Scientist: The target is a plasmid stabilization protein from Gammaproteobacteria: MANYLVQKAASFRLDEIYQYSLNQWGEKKAKVYISELFDTFSTIEKNKLLSRSIPSEFSVRGYYYQHKKHFVYWKYLKSGEIGIVTILHQRMHQLKHFKNLPVV

The starting nanobody, numbered sequentially along its chain, is: QVQLVESGGGLVQAGGSLRLSCAASGYTDSLKWMGWYRQAPGKERELVAGIYPRYGYTYYADSVKGRFTISRDNAKNTVYLQMNSLKPEDTAVYYCAASELIGSSPDYWGQGTQVTVSS

Here is the predicted structure of the unmutated complex.
Amino acid sequence: MANYLVQKAASFRLDEIYQYSLNQWGEKKAKVYISELFDTFSTIEKNKLLSRSIPSEFSVRGYYYQHKKHFVYWKYLKSGEIGIVTILHQRMHQLKHFKNLPVV
Amino acid sequence: QVQLVESGGGLVQAGGSLRLSCAASGYTDSLKWMGWYRQAPGKERELVAGIYPRYGYTYYADSVKGRFTISRDNAKNTVYLQMNSLKPEDTAVYYCAASELIGSSPDYWGQGTQVTVSS
């Protein structure tokens, strides 16, 4: 079984990132970048201490990890596995975006 | 609803090859992931290989990397597992699996096909 769950919001973001990358850089580079994001999910699961906590003042429990121009947001699930909640471009990594993170 | 049917299992000598097939039917457009699990006697079921067809991303367990190749024929909704350089420790029941979510436990399972590798 996978050691993480990509939640619906993050799955949607993967599709958007892939489509944008296709349009900008072509299929080869787009597939490489998506592969790097999947590798990032594995890195997060194996090395949770590399992630940072979302500041407590936002009343949202969770963590984030940066890969290149994207921030991967994740949390612990009740199962003990991690959930990949969403993926935001660095230009959208701001306080207001923490308030919009999906709650699972 | 999705149905998964495996084929291609059997007995093979160590160092040999087998190709497993998994045909998916039903509402297959919702599937985000397809893959193979295996279960040896007395062991827990383990993920062997998976594919995310939209992205072409593939995953392999460390124990099979370099020897096994997963591929998909989108026109036939069929996933293949090419198993080369087989070892006795690859002996297991192999299950096709599929999921409507990335990283979740599979939503659908095949009935399994036996692979036996003799020394």

Colleague: The structures and binding effects, however plausible, are computed rather than measured.

Scientist: The binder's Y55, in CDR2, lies against target L14, Y18, I34 and F38 and hydrogen-bonds to D15. Would the Y55F mutant be predicted to bind better or worse than the start?

Colleague: Neither; about the same, so the start remains our baseline. Phenylalanine keeps the packing and gives up the hydrogen bond, which suggests the hydroxyl adds little.

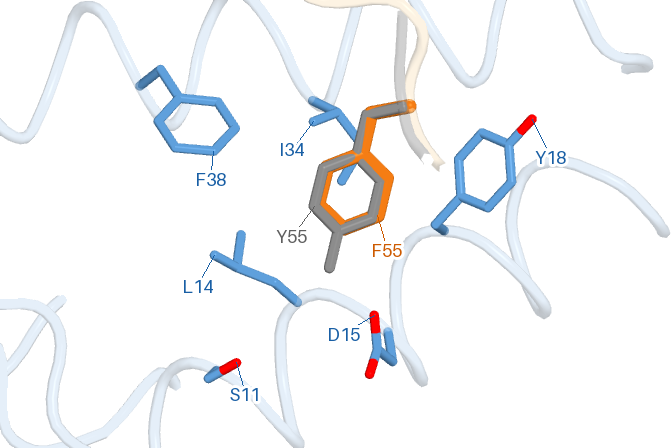
Y55F, with the old side chain gray, the new one orange, and target S11, L14, D15, Y18, I34 and F38 blue. These views use one predicted model apiece and draw its polar contacts as dashes; some don't hold up in repeat predictions, and the text doesn't count them.

Scientist: In CDR3, S104 only grazes target L5. Does S104G give better predicted affinity?

Colleague: Yes, better, and it becomes the baseline. Glycine makes a backbone-to-backbone hydrogen bond with Y4 on a target strand, although binder K32 loses its salt bridge to target D15. Glycine's flexibility probably lets the loop line up with that strand.

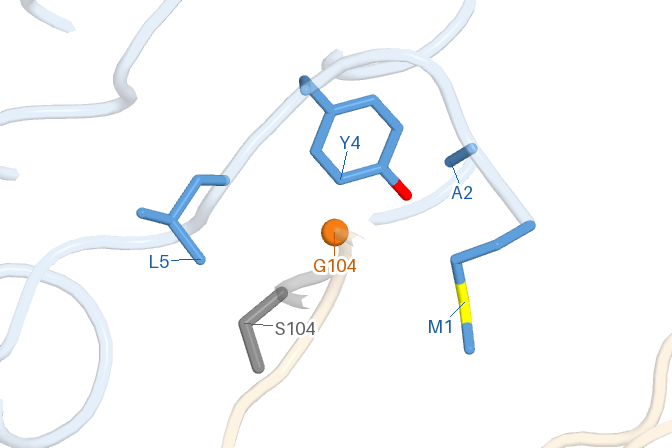
S104G beside target M1, A2, Y4 and L5.

Scientist: With G104 bonded to the backbone of target Y4, how would G104W change the interaction?

Colleague: It is predicted to weaken it, so glycine stays. Tryptophan merely brushes Y4, and the backbone bond disappears. The salt bridge from binder K32 to target D15 returns, but apparently cannot compensate.

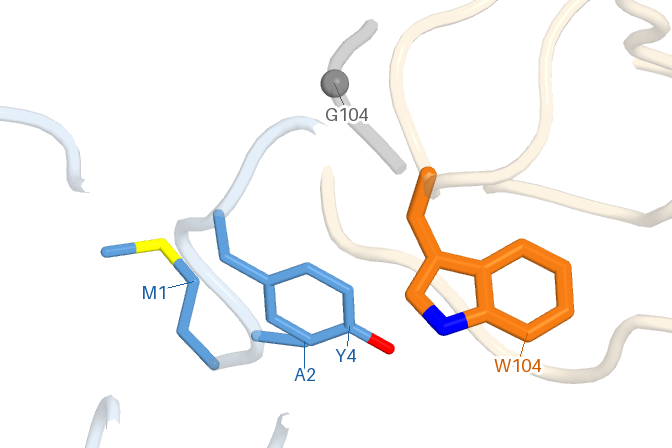
G104W beside target M1, A2 and Y4.

Scientist: In the baseline, K32 of CDR1 makes only glancing contact with target S11. Is the K32R mutant expected to bind less well?

Colleague: No, it is expected to bind better, and the swap joins S104G in the baseline. Arginine forms a salt bridge with D15 on a target helix, while binder Y57 loses a hydrogen bond to target D39. Arginine's longer reach and broad charged tip may engage the acid more readily than lysine can.

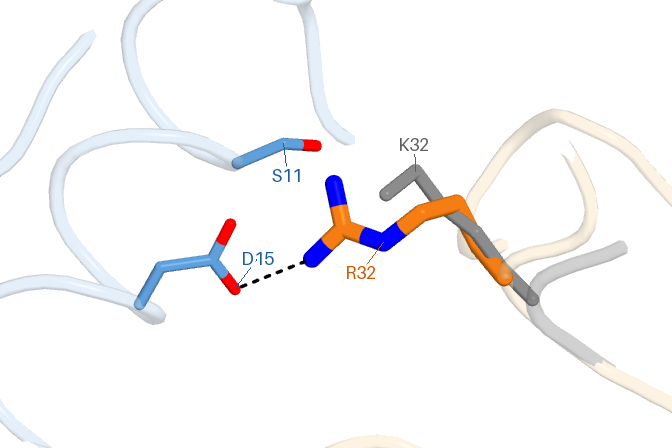
K32R with target S11 and D15.

Scientist: S105 in CDR3 just skims target M1. Is S105N neutral as far as predicted binding goes?

Colleague: Yes, neutral, and serine is kept. Asparagine finds no lasting partner on the target, so this position seems peripheral to the interface.

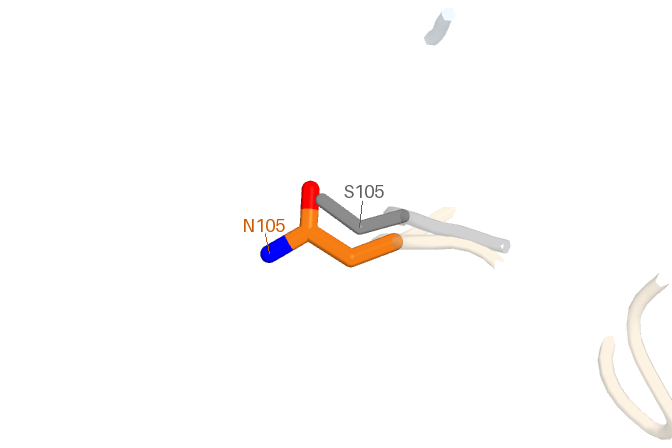
S105N, with no target residue near enough to be drawn.

Scientist: Back to binder G104 and its backbone bond with target Y4. Would G104V bind better or worse than the baseline?

Colleague: Far worse, by prediction. Valine loses the bond and only lightly touches target A2 and L5. A side chain that branches so near the backbone probably prevents the shape the loop adopts with glycine.

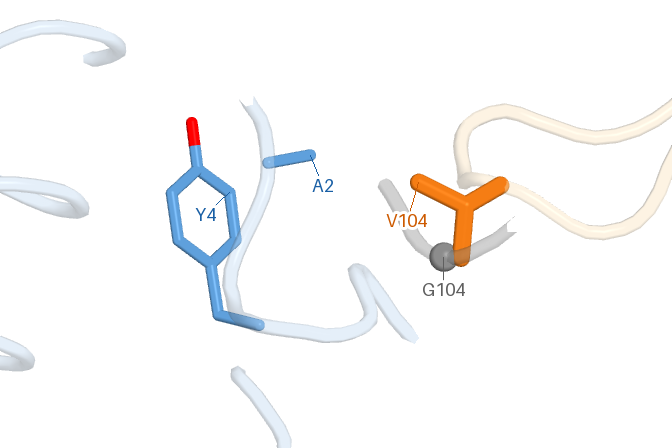
G104V near target A2 and Y4.

Scientist: Now that the binder has R32, does G104W, replacing that same bonded glycine, give better affinity?

Colleague: No, the predicted affinity is poorer. This time tryptophan settles against target L5, L77 and E81, yet the bond to Y4 is again missing. Added side-chain contact appears to be a poor trade for backbone pairing.

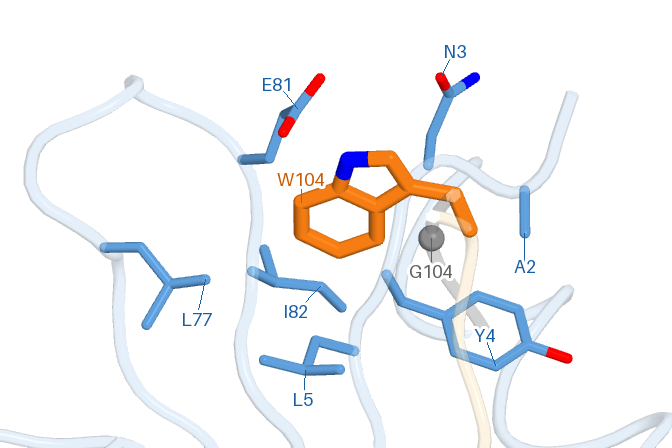
G104W among target residues including Y4, L5, L77 and E81.

Scientist: Next door in CDR3, G103 has only faint contact with target M1, Y4 and L5. How would G103D change the interaction?

Colleague: It would weaken it greatly, according to the prediction. Aspartate rests on target L5, but binder L101 loses its contact there, and the backbone bonds from binder I102 to target V6 and binder G104 to target Y4 both break. CDR2 gains contacts with target M1, Y18 and D39, which seem unable to offset a loop pulled off its strand.

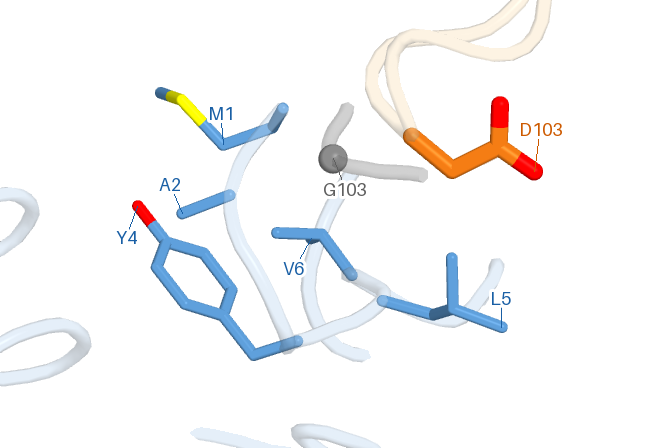
G103D with target M1, A2, Y4, L5 and V6.

Scientist: Does G103V, an uncharged swap at that lightly touching glycine, bind less well than the baseline?

Colleague: Yes, much less well in the model. Valine meets target V6, but the same backbone bonds and L101 contact vanish, despite new CDR2 contacts with target Y18 and D15. Since acidic and hydrophobic side chains do similar damage, the loop likely needs glycine's small size or flexibility.

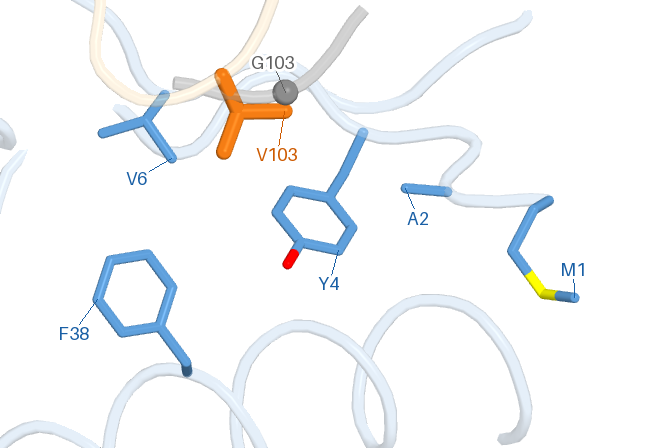
G103V with target M1, A2, Y4, V6 and F38.

Scientist: Y57 in CDR2 leans on target S35 and F38. Is Y57V a neutral change?

Colleague: No, it is predicted to be beneficial, and the baseline becomes K32R/Y57V/S104G. Valine keeps both contacts and adds target K31 and I34. A compact hydrophobic side chain may nestle against this helix more closely than the long tyrosine does.

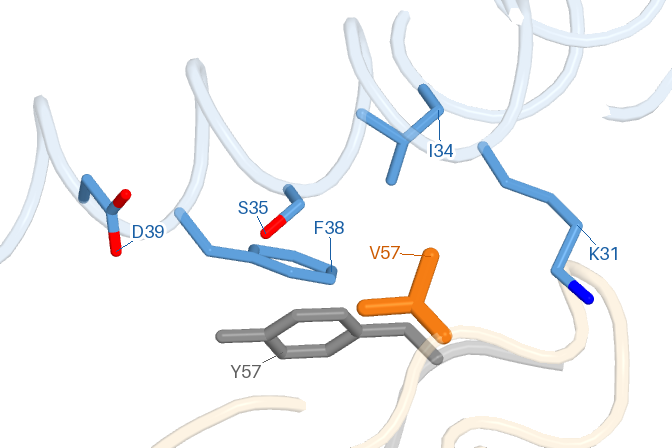
Y57V against target K31, I34, S35, F38 and D39.

Scientist: Binder R32 holds its salt bridge to target D15. Would the R32Y mutant bind better or worse?

Colleague: Worse, as modelled. Tyrosine contacts target S11 and D15 and hydrogen-bonds to the latter, while binder V57 slips off target S35. A neutral hydrogen bond probably cannot replace the charge pairing.

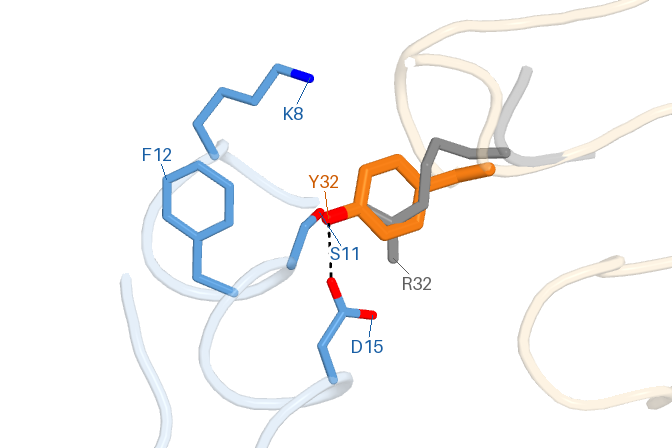
R32Y near target K8, S11, F12 and D15.

Scientist: Binder Y55 now touches target L14, D15, Y18, I34 and F38, and still hydrogen-bonds to D15. Does Y55I improve affinity?

Colleague: No, the computed affinity is far poorer. Isoleucine retains only target Y18 and I34. Being hydrophobic seems insufficient without a broad ring to span these helical residues.

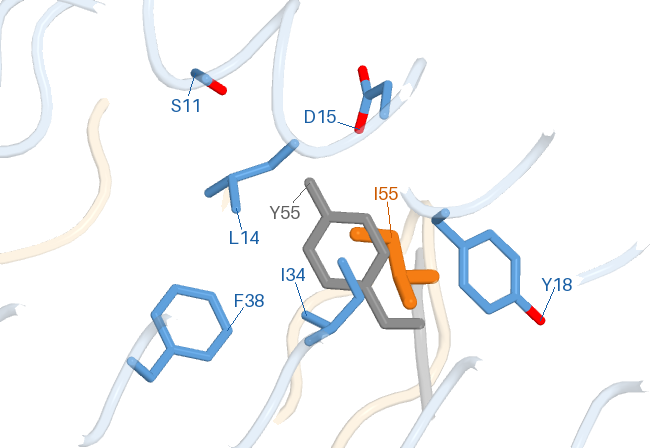
Y55I amid target S11, L14, D15, Y18, I34 and F38.

Scientist: Y52, also in CDR2, sits against target F38. What would Y52I do to the interaction?

Colleague: It is expected to weaken it. Isoleucine still reaches F38, but binder V57 loses target K31 and F38, even as other binder residues gain contacts with target S11 and D15. The tyrosine may help seat its neighbor on the helix.

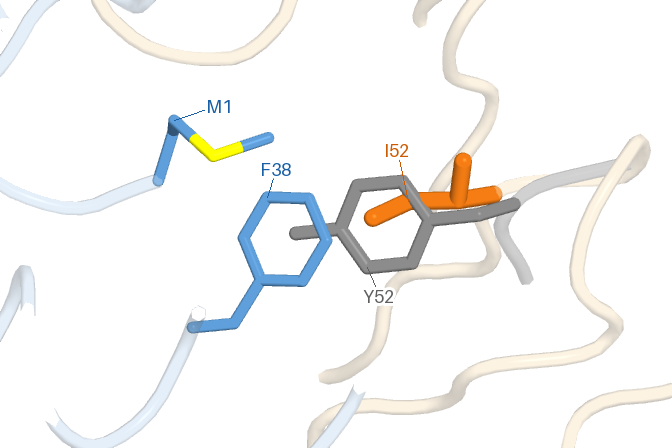
Y52I with target M1 and F38.

Scientist: Y55E puts an acid where the binder's ring meets target D15 and the hydrophobic residues around it. Does that mutant bind less well?

Colleague: Yes, it is predicted to bind far less well. No reliable bound arrangement emerges, so contacts cannot explain the result. Plausibly, burying a negative charge beside D15 is costly.

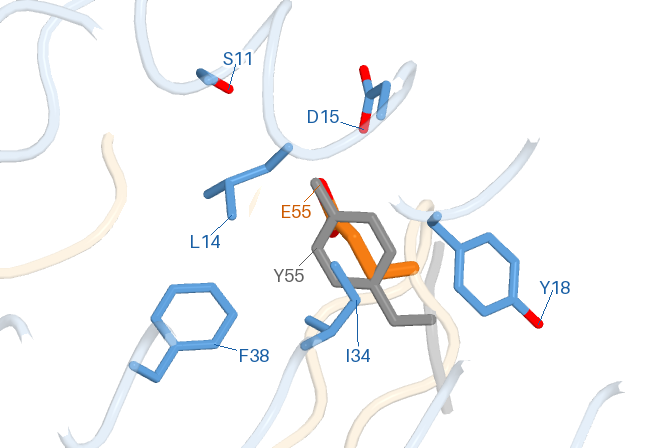
Y55E with target S11, L14, D15, Y18, I34 and F38.

Scientist: Y55H keeps a ring in that same pocket. Is it neutral for binding?

Colleague: No, the prediction is strongly detrimental. Histidine holds on to target Y18, I34 and F38 but loses L14 and D15, though binder R54 gains packing against D15. Phenylalanine was tolerated earlier without the hydrogen bond, so histidine's smaller, more polar ring is the likelier problem.

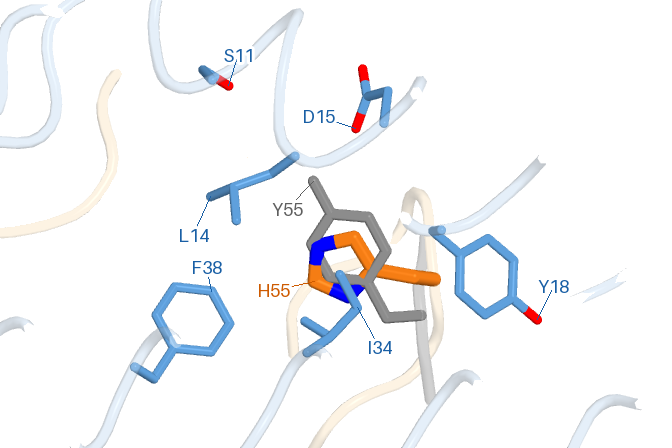
Y55H amid target S11, L14, D15, Y18, I34 and F38.

Scientist: Returning to binder Y52, which rests on target F38, would Y52R bind better or worse?

Colleague: Far worse in the prediction. Arginine touches F38, but binder V57 again loses it, and contacts gained elsewhere with target S11 and D15 bring no rescue. As with isoleucine, the ring's support seems to be missed, and a charge may suit this hydrophobic spot even less.

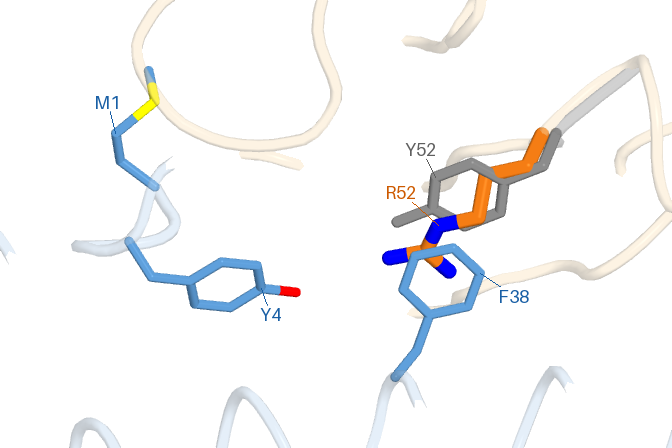
Y52R near target M1, Y4 and F38.

Scientist: Does Y55V, replacing the binder's ring between target L14, D15, Y18, I34 and F38, give better affinity?

Colleague: No, much poorer predicted affinity. Like isoleucine, valine reaches only target Y18 and I34, and binder V57 also loses target K31. The residue that suits position 57 appears too small here.

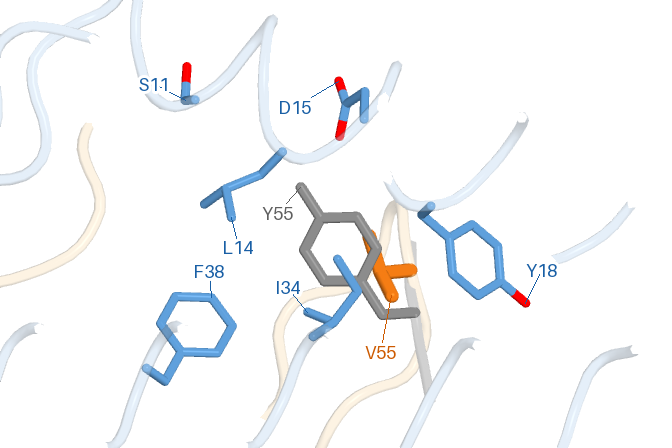
Y55V amid target S11, L14, D15, Y18, I34 and F38.

Scientist: I102 in CDR3 pairs its backbone with target V6 and packs against V6 and F38. How would I102R change the interaction?

Colleague: It would sharply weaken the modelled interaction. Arginine keeps only F38. The backbone bonds to target V6 and Y4 go, as does binder L101's contact with target L5. Isoleucine probably anchors the loop in a hydrophobic site ill suited to a long, charged side chain.

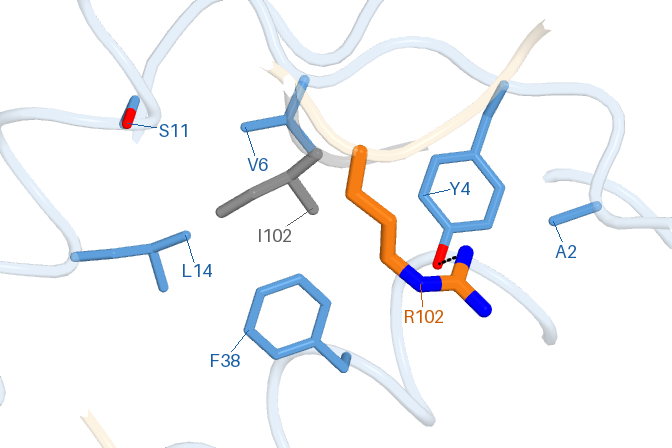
I102R with target A2, Y4, V6, S11, L14 and F38.

Scientist: Y55G removes the binder side chain that bonds to target D15 and fills the adjoining pocket. Does this mutant bind less well than the baseline?

Colleague: Yes, far less well, as computed. Glycine scarcely reaches target Y18 and K31. Binder Y52 picks up target L14 and D15, but binder V57 loses target K31, I34 and S35, suggesting that CDR2 rearranges around the gap at the expense of its grip on the helix.

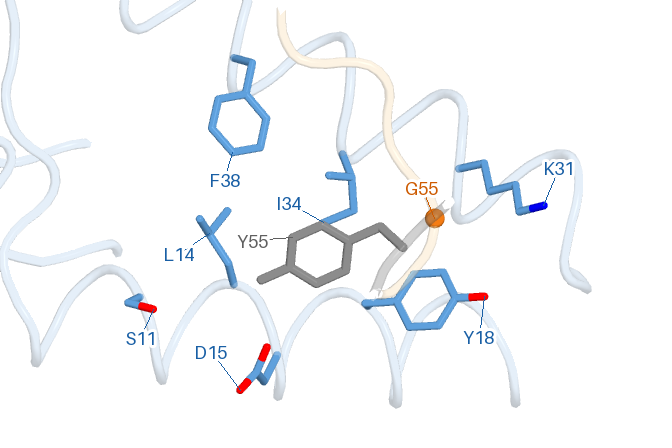
Y55G with target S11, L14, D15, Y18, K31, I34 and F38.

Scientist: Which design ranks best overall?

Colleague: K32R/Y57V/S104G, which has a confidently modelled interface and is predicted to bind far better than the start. Its sequence is: QVQLVESGGGLVQAGGSLRLSCAASGYTDSLRWMGWYRQAPGKERELVAGIYPRYGVTYYADSVKGRFTISRDNAKNTVYLQMNSLKPEDTAVYYCAASELIGGSPDYWGQGTQVTVSS

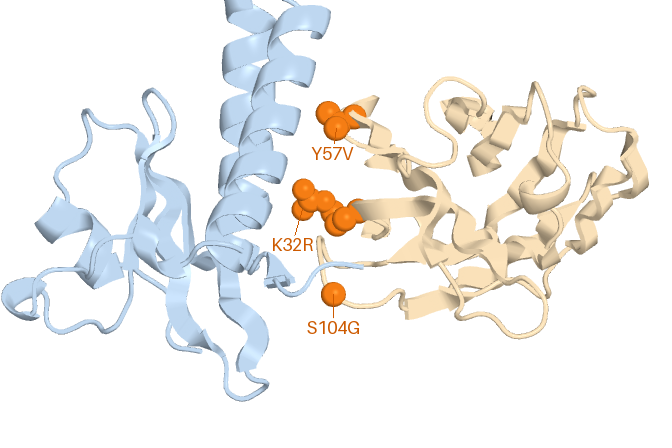
The whole final complex, with the target pale blue, the binder pale orange and the K32R/Y57V/S104G swaps as orange spheres.

Scientist: So what does this target want from a binder?

Colleague: On the target's helices, the predictions favor a large aromatic ring at binder position 55, tyrosine or phenylalanine, spanning target L14, Y18, I34 and F38. Beside it, they favor tyrosine at 52 against target F38, a compact valine at 57, and arginine at 32, which joins binder R54 in pairing with target D15.

Along the target's strand, they favor a CDR3 that bonds backbone to backbone with target Y4 and V6, using hydrophobic isoleucine at 102 and glycines at 103 and 104, while 105 accepts serine or asparagine. They argue against adding side chains to those glycines, shrinking the ring at 55, replacing the charge at 32 with tyrosine, or placing a charge at 52, 55 or 102.